User: The target is beta-amylase from Poaceae: MVESAAAAGQSSSARKSGVPVFVMMPLDTVKTCCGSGLNHRKTMARDLAALKSSGVEGIMVGVWWGVVEGEEPGLYNFEGYMKLVEMARDARLKVQAVMSFHQCGGNVGDTVNIPLPRWVVEEMDKDQDLAYTDQCGRRSYEYVSLGCDDMPVLDGRTPIRCYTDFMRAFRDHFAAFLGDTLIFILC

The starting minibinder is: SKMMELMPEQAKLVEEAKKLGLDPFEVYVEALEAMAKSIKSKNLEQFNKDLIHVFKKILKKYQ

Modelled complex:
């Protein structure tokens, strides 16, 4: 039974043009509380097989700083993301991993909220220059201000060092998949 | 939105870096370090546009 075009409908127009189609996975595909597993794991293999049958090239998933390094500085948990990548490989789908250093969701009406790591938010509360300020004078906790990058205020690291450490941890954990199953993009 | 529009361009830049024999992760690191020295981006959308711009400038150094 062919998966309905509606399951890949957000990208179906790209298939008409011959452009490879990647389907955005739900924002909470990896468990957001700790990153250790997948939501809806029981149906994931079936759903990925259906996506493959629909003709899409792959899936797109956010790799959120707040999920991966959320518990402690320097402690990276890629377990849920690794499971997803392995299942996608088994389904012969590519994965576009969007490495993200910003908050996901948290607006009024959103059903998903993935803040920055708790230890980062705590430092942003202490240091007003570490967070951007919007036009109304409200502090934005969506991402760290790079204007403070010469100060190692994030448990002994600068914001840029935290980003590069996260990127290198990702590269090290997923080395076997890079260049074939896994395509990365920084956001 | 607009962030979804920028992702195909970033994917192309990653592939271009590989064709030049560069490690795309290290090009991103260099781009982030260069951006840290500039006037800060006013929002997340501008941050991503600046990242793409600086990534392209870095690639030109190796052509």
């Amino acid at each position: 039974m062919v998966e309905s075009a509606a399951a890949a409908g957000q990208s179906s127009s790209a298939r008409k043009s011959g452009v490879p189609v990647f389907v955005m996975m739900p924002l909470d595909t990896v468990k957001t509380c700790c990153g250790s597993g997948l939501n809806h794991r029981k149906t994931m293999a079936r759903d990925l097989a259906a996506l493959k049958s629909s003709g899409v090239e792959g899936i797109m998933v956010g790799v959120w700083w707040g999920v991966v390094e959320g518990e402690e500085p320097g402690l990276y948990n890629f377990e849920g993301y690794m499971k997803l990548v392995e299942m996608a490989r088994d389904a012969r789908l590519k994965v576009q991993a969007v490495m993200s250093f910003h908050q996901c969701g948290g607006n009024v009406g959103d059903t998903v909220n993935i803040p920055l790591p708790r230890w980062v938010v705590e430092e942003m509360d202490k240091d007003q220059d570490l967070a951007y300020t919007d036009q109304c004078g409200r502090r934005s906790y969506e991402y760290v201000s790079l204007g403070c990058d010469d100060m190692p205020v994030l448990d002994g690291r600068t914001p840029i060092r935290c980003y590069t450490d996260f990127m290198r941890a990702f590269r090290d954990h997923f080395a076997a998949f890079l260049g074939d199953t896994l395509i990365f993009i920084l956001c | 939105s607009k962030m979804m529009e920028l992702m195909p361009e970033q994917a192309k830049l990653v592939e271009e870096a590989k064709k030049l024999g560069l490690d795309p992760f290290e090009v991103y690191v260099e781009a982030l370090e260069a951006m840290a020295k500039s006037i800060k981006s006013k929002n997340l959308e501008q941050f991503n546009k600046d990242l793409i711009h600086v990534f392209k400038k870095i690639l030109k150094k190796y052509q």

Model: All structures and outcomes here are computed rather than measured, with each outcome reflecting how a prediction rates that variant's interface.

User: What does K40F+N48Q do to the binder?

Model: The pair is predicted to be harmless but no help, so the start remains the running best. In a binder loop, K40 only grazes target G147, while F40 rests against target Y132. In helix 3, Q48 trades contact with target C187 for a faint one with L186. Hydrogen bonds to target L186 and Y143 and a salt bridge to R168 disappear, perhaps offsetting the new aromatic contact.

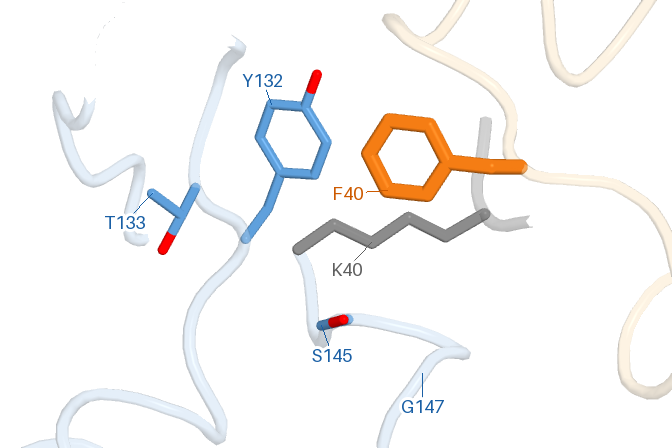
K40F near target Y132 and G147, with the old side chain gray, the new one orange and target residues blue. These views use one predicted model apiece and draw its polar contacts as dashes; the text follows the consensus of the predictions, so the two can differ.

User: And N48Q alone?

Model: It is about level by the score and is not kept. Glutamine extends the same amide by one carbon and still lies against target C187, though binder E26 loses its salt bridge to target R168.

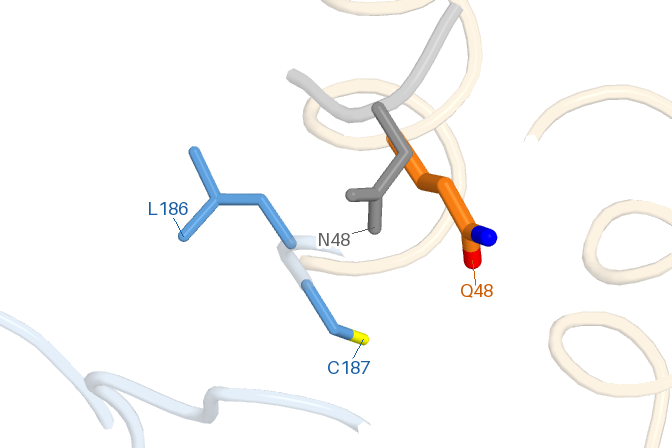
N48Q beside target L186 and C187.

User: How does L32D+F47L fare?

Model: This design is expected to be a far weaker binder. L32 in binder helix 2 sits among target I160, Y163 and L186, and F47 in helix 3 meets target L146. The variant cannot be placed reliably, so its contacts are unknown. Burying a charge in that greasy patch is probably costly, but shrinking F47 may also matter.

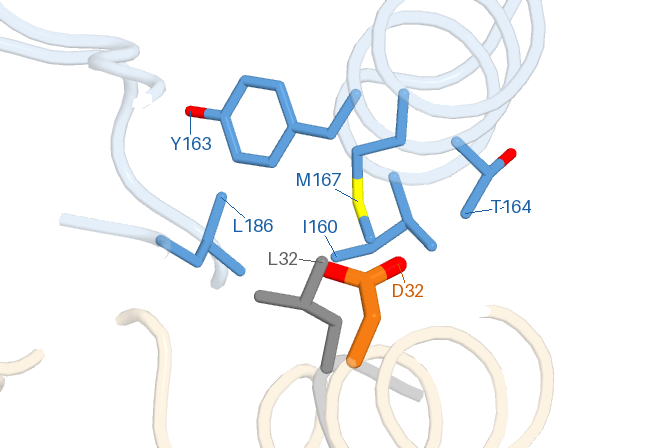
L32D laid onto the earlier design's pose, near target I160, Y163 and L186.

User: What about L44N+L51K?

Model: It is inferior by the score. Both leucines belong to binder helix 3, where L44 touches target H102 and Y143, and L51 touches target L186. The new binding arrangement is uncertain. Polar replacements plausibly spoil these nonpolar contacts, though neither change can be singled out.

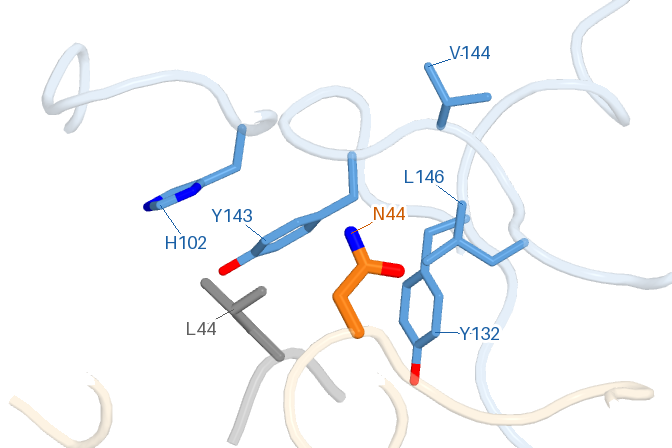
L44N with target H102, Y143 and L146.

User: What happens with M7F+K40P?

Model: The pair is predicted to be helpful and gives the new running best. M7 in binder helix 1 contacts target M60 and V98; F7 keeps both and adds M24, I185 and C187. P40, like the lysine before it, only skims the target. A larger ring filling a hydrophobic site is a likely explanation, but proline could also help by stiffening the loop.

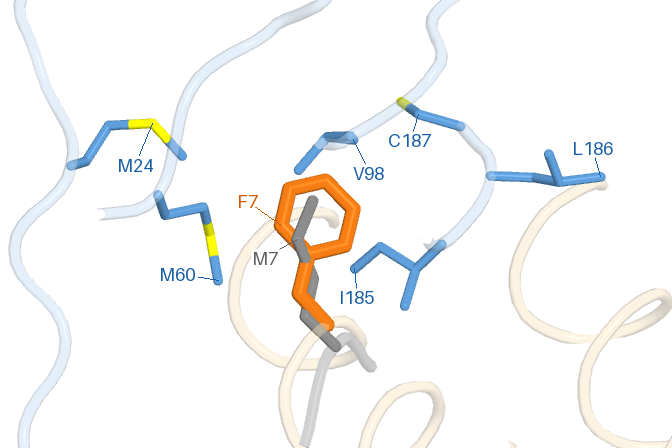
M7F among target M24, M60, V98, I185 and C187.

User: On that background, what does F25D+K42I do?

Model: It is predicted to be very harmful. F25 in binder helix 2 lies against target M167, R168, R171 and F184. D25 forms a salt bridge with R171 but lets go of M167 and R168. Loop residue I42 keeps lysine's backbone hydrogen bond to target Y132 and adds contact with Q135. The charge pair seems a poor substitute for the ring, although the changes are not separated.

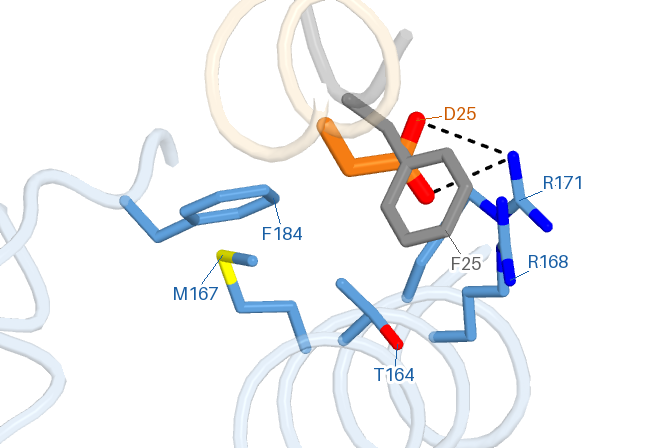
F25D beside target M167, R168, R171 and F184.

User: And Y28H+N48H?

Model: A weaker binder is expected. Y28 in binder helix 2 spans target M167, F184, I185 and L186, whereas the smaller, more polar histidine reaches only F184 and L186. H48 settles against target C187, which binder M3 releases. Reduced hydrophobic coverage may explain the decline, with either change contributing.

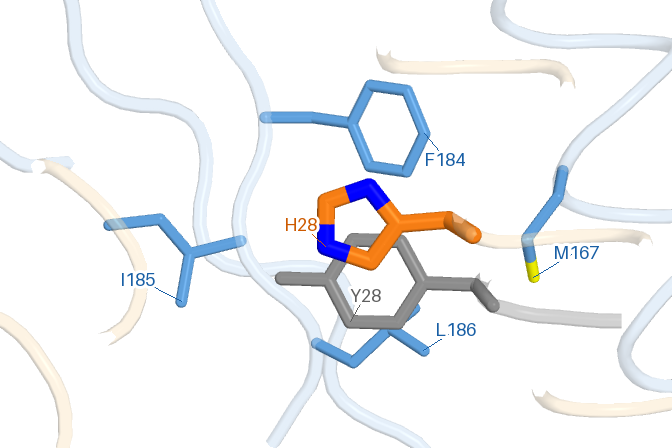
Y28H with target M167, F184, I185 and L186.

User: How about A31V+S38E?

Model: These are predicted to be harmless, with no gain, and are not carried forward. Neither binder position 31 in helix 2 nor 38 in the loop touches the target consistently, before or after, which fits the indifference.

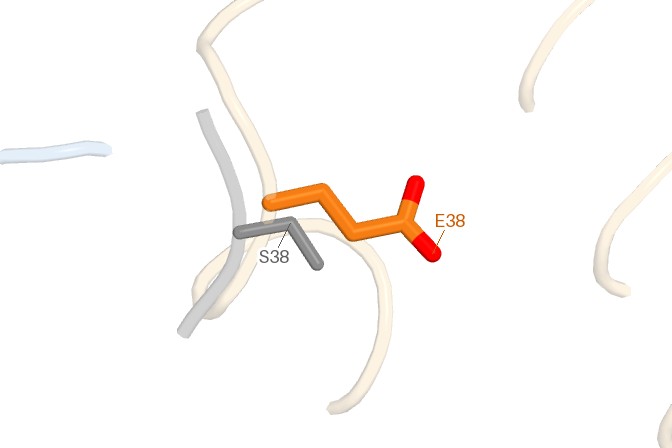
S38E, with no target residue close enough to draw.

User: What does L44P do?

Model: By the score, it is inferior. Binder L44 contacts target H102, Y143 and C187, and its backbone hydrogen bonds to Y143. Proline still touches Y143 but loses the rest. Its short ring and missing backbone NH probably make it a poor stand-in for leucine.

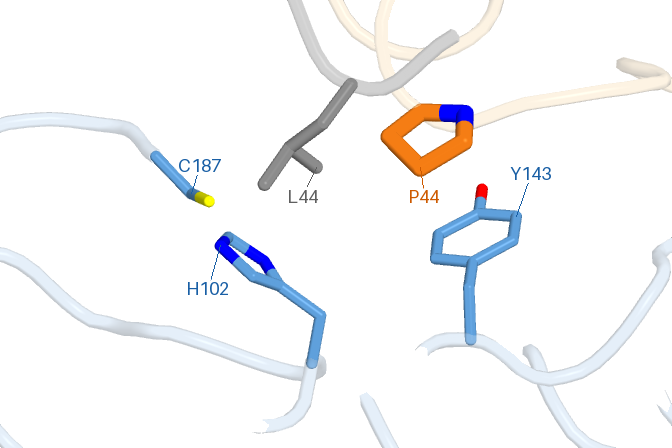
L44P near target H102, Y143 and C187.

User: And A36V?

Model: This design is expected to be a stronger binder and becomes the running best. A36 in binder helix 2 touches target I160, and valine also reaches D149. Elsewhere, binder F25 picks up target F170 and L178, and binder E26 pairs with target R168. As a lone change, valine earns the credit, probably by filling space that alanine leaves open.

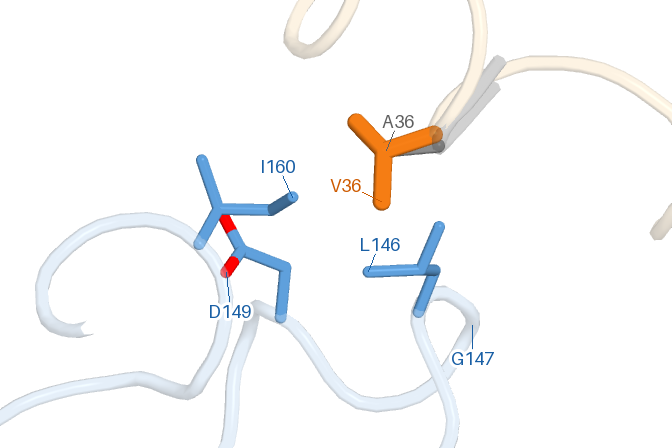
A36V beside target D149 and I160.

User: What comes of E33K+N48Q?

Model: It is superior by the score, and both changes join the running best. Binder N48 only brushes target L186 and C187, while the longer Q48 hydrogen bonds to the L186 backbone. Position 33 in helix 2 stays at the fringe of target I160 with either charge. Since N48Q alone makes no difference in the starting design, the gain may come from E33K, the altered background or their combination.

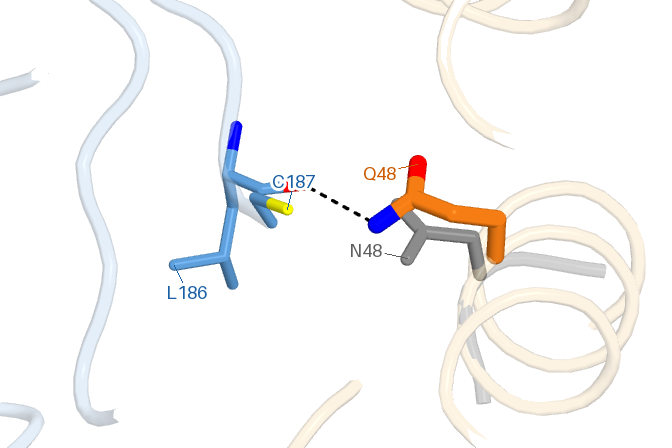
N48Q next to target L186 and C187.

User: How does A11Q+I39Y compare?

Model: The score puts it about even, so the running best stands. In binder helix 1, Q11 firms up alanine's faint contacts with target I183 and I185 and hydrogen bonds to Q96. In the loop, Y39 gives up isoleucine's contact with target Q135. Added contacts do not necessarily improve a design.

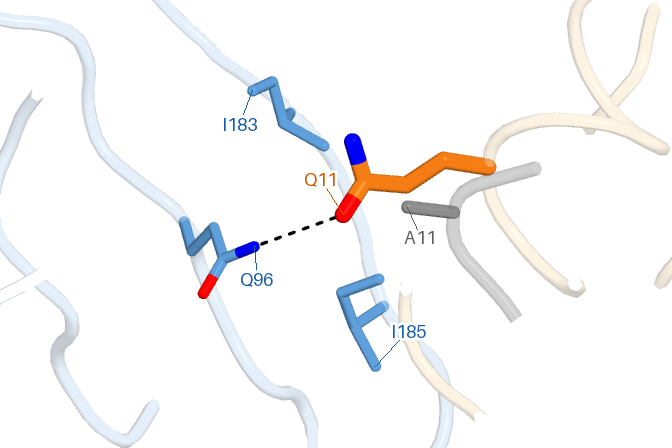
A11Q with target Q96, I183 and I185.

User: What about V36A+V54E?

Model: The pair is predicted to be harmful. Binder A36 loses valine's hold on target D149 and I160 and touches L146 instead. Position 54 in helix 3 has no lasting target contact either way. Undoing A36V is the likelier cause, though glutamate could disturb the binder itself.

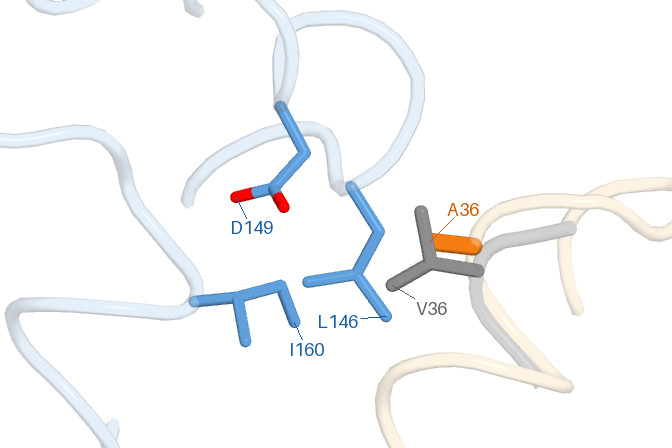
V36A near target L146, D149 and I160.

User: And I39Y by itself?

Model: It is predicted to be harmless and is left out. The binder loop again loses its contact with target Q135, suggesting that this contact is dispensable.

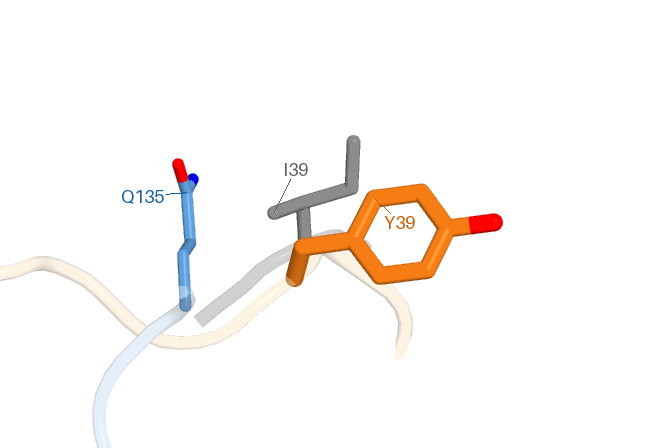
I39Y beside target Q135.

User: What does L32F do?

Model: It is far inferior by the score. Binder L32 nestles against target Y163, M167 and L186; phenylalanine keeps Y163 and M167 but exchanges L186 for I160. Binder Y28 also loses target M167, and hydrogen bonds to target L178 and Y132 vanish. The ring may be too bulky here, shifting the binder even though it is hydrophobic.

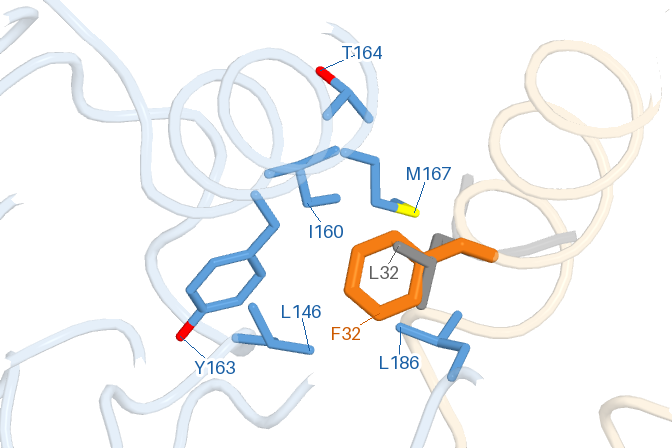
L32F among target I160, Y163, M167 and L186.

User: How does M4E+V36A fare?

Model: It is expected to be a weaker binder. In binder helix 1, E4 keeps methionine's contact with target M24 but loses M60, bringing a charge to a nonpolar surface. A36 again swaps target D149 and I160 for L146. Losing valine could account for the drop, so the cost of M4E is unclear.

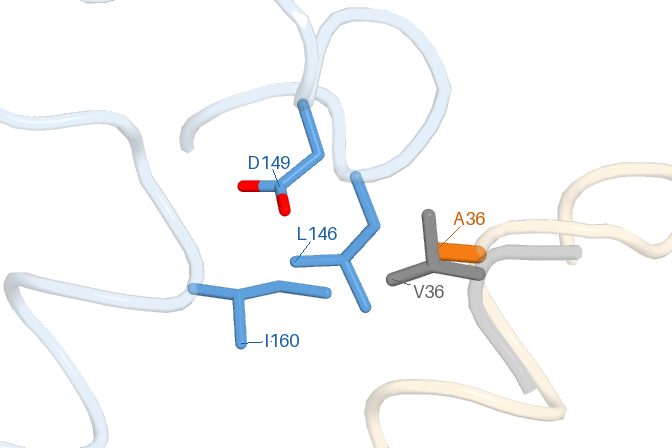
V36A with target L146, D149 and I160.

User: And A31V alone?

Model: The change is predicted to be neutral and is not kept. Neither alanine nor valine at this helix 2 position holds a target contact, so the added bulk apparently has nothing to offer the interface.

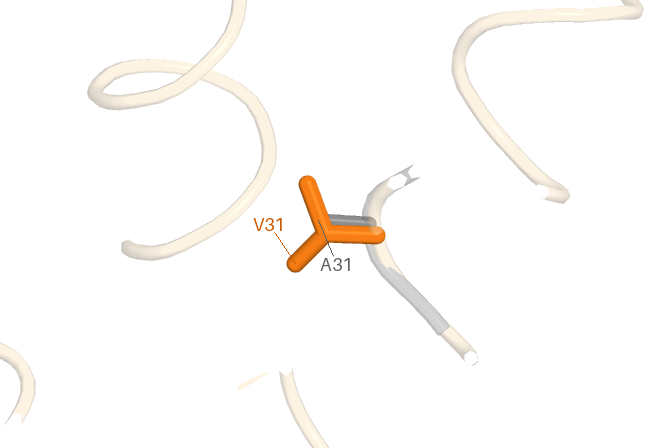
A31V, with no target residue near enough to show.

User: Which design is best overall?

Model: The one carrying M7F+E33K+A36V+K40P+N48Q is far superior to the start by the score, and its interface is confidently predicted. Its sequence is: SKMMELFPEQAKLVEEAKKLGLDPFEVYVEALKAMVKSIPSKNLEQFQKDLIHVFKKILKKYQ

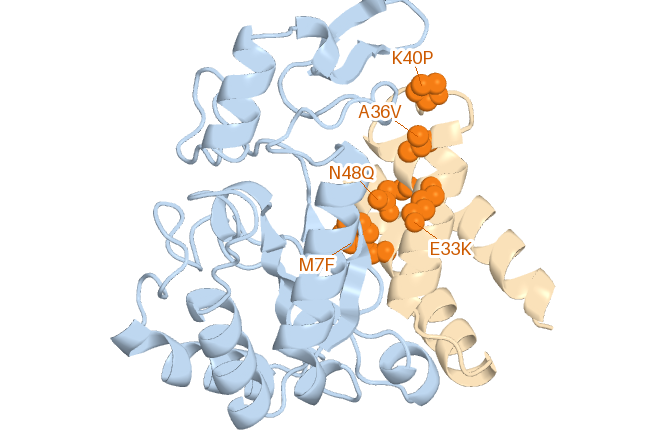
The final complex, with the target pale blue, the binder pale orange and side chains that differ from the start as orange spheres.

User: What does this target want from a binder?

Model: The predictions favor hydrophobic side chains sized to each site. Aromatic rings appear to suit binder position 7, against target M60, V98 and I185, and binder positions 25 and 28, around target M167 and F184. Leucine is preferred at binder 32, beside target Y163 and L186, and at binder 44, beside target H102. Valine beats alanine at binder 36, against target D149 and I160. Binder M4 and L51 extend this nonpolar surface.

Polar contacts surround it: binder D23 and E26 pair with target R171, E26 also with R168, and binder Q10 and Q48 hydrogen bond to the target L186 backbone. Binder positions 31, 38 and 39 tolerate the changes tried.

The predictions argue most directly against phenylalanine at binder 32 and proline at 44. Less certainly, because the evidence comes from paired changes, they also disfavor charged or more polar replacements at 25, 28, 32, 44 and 51, even when a new salt bridge forms.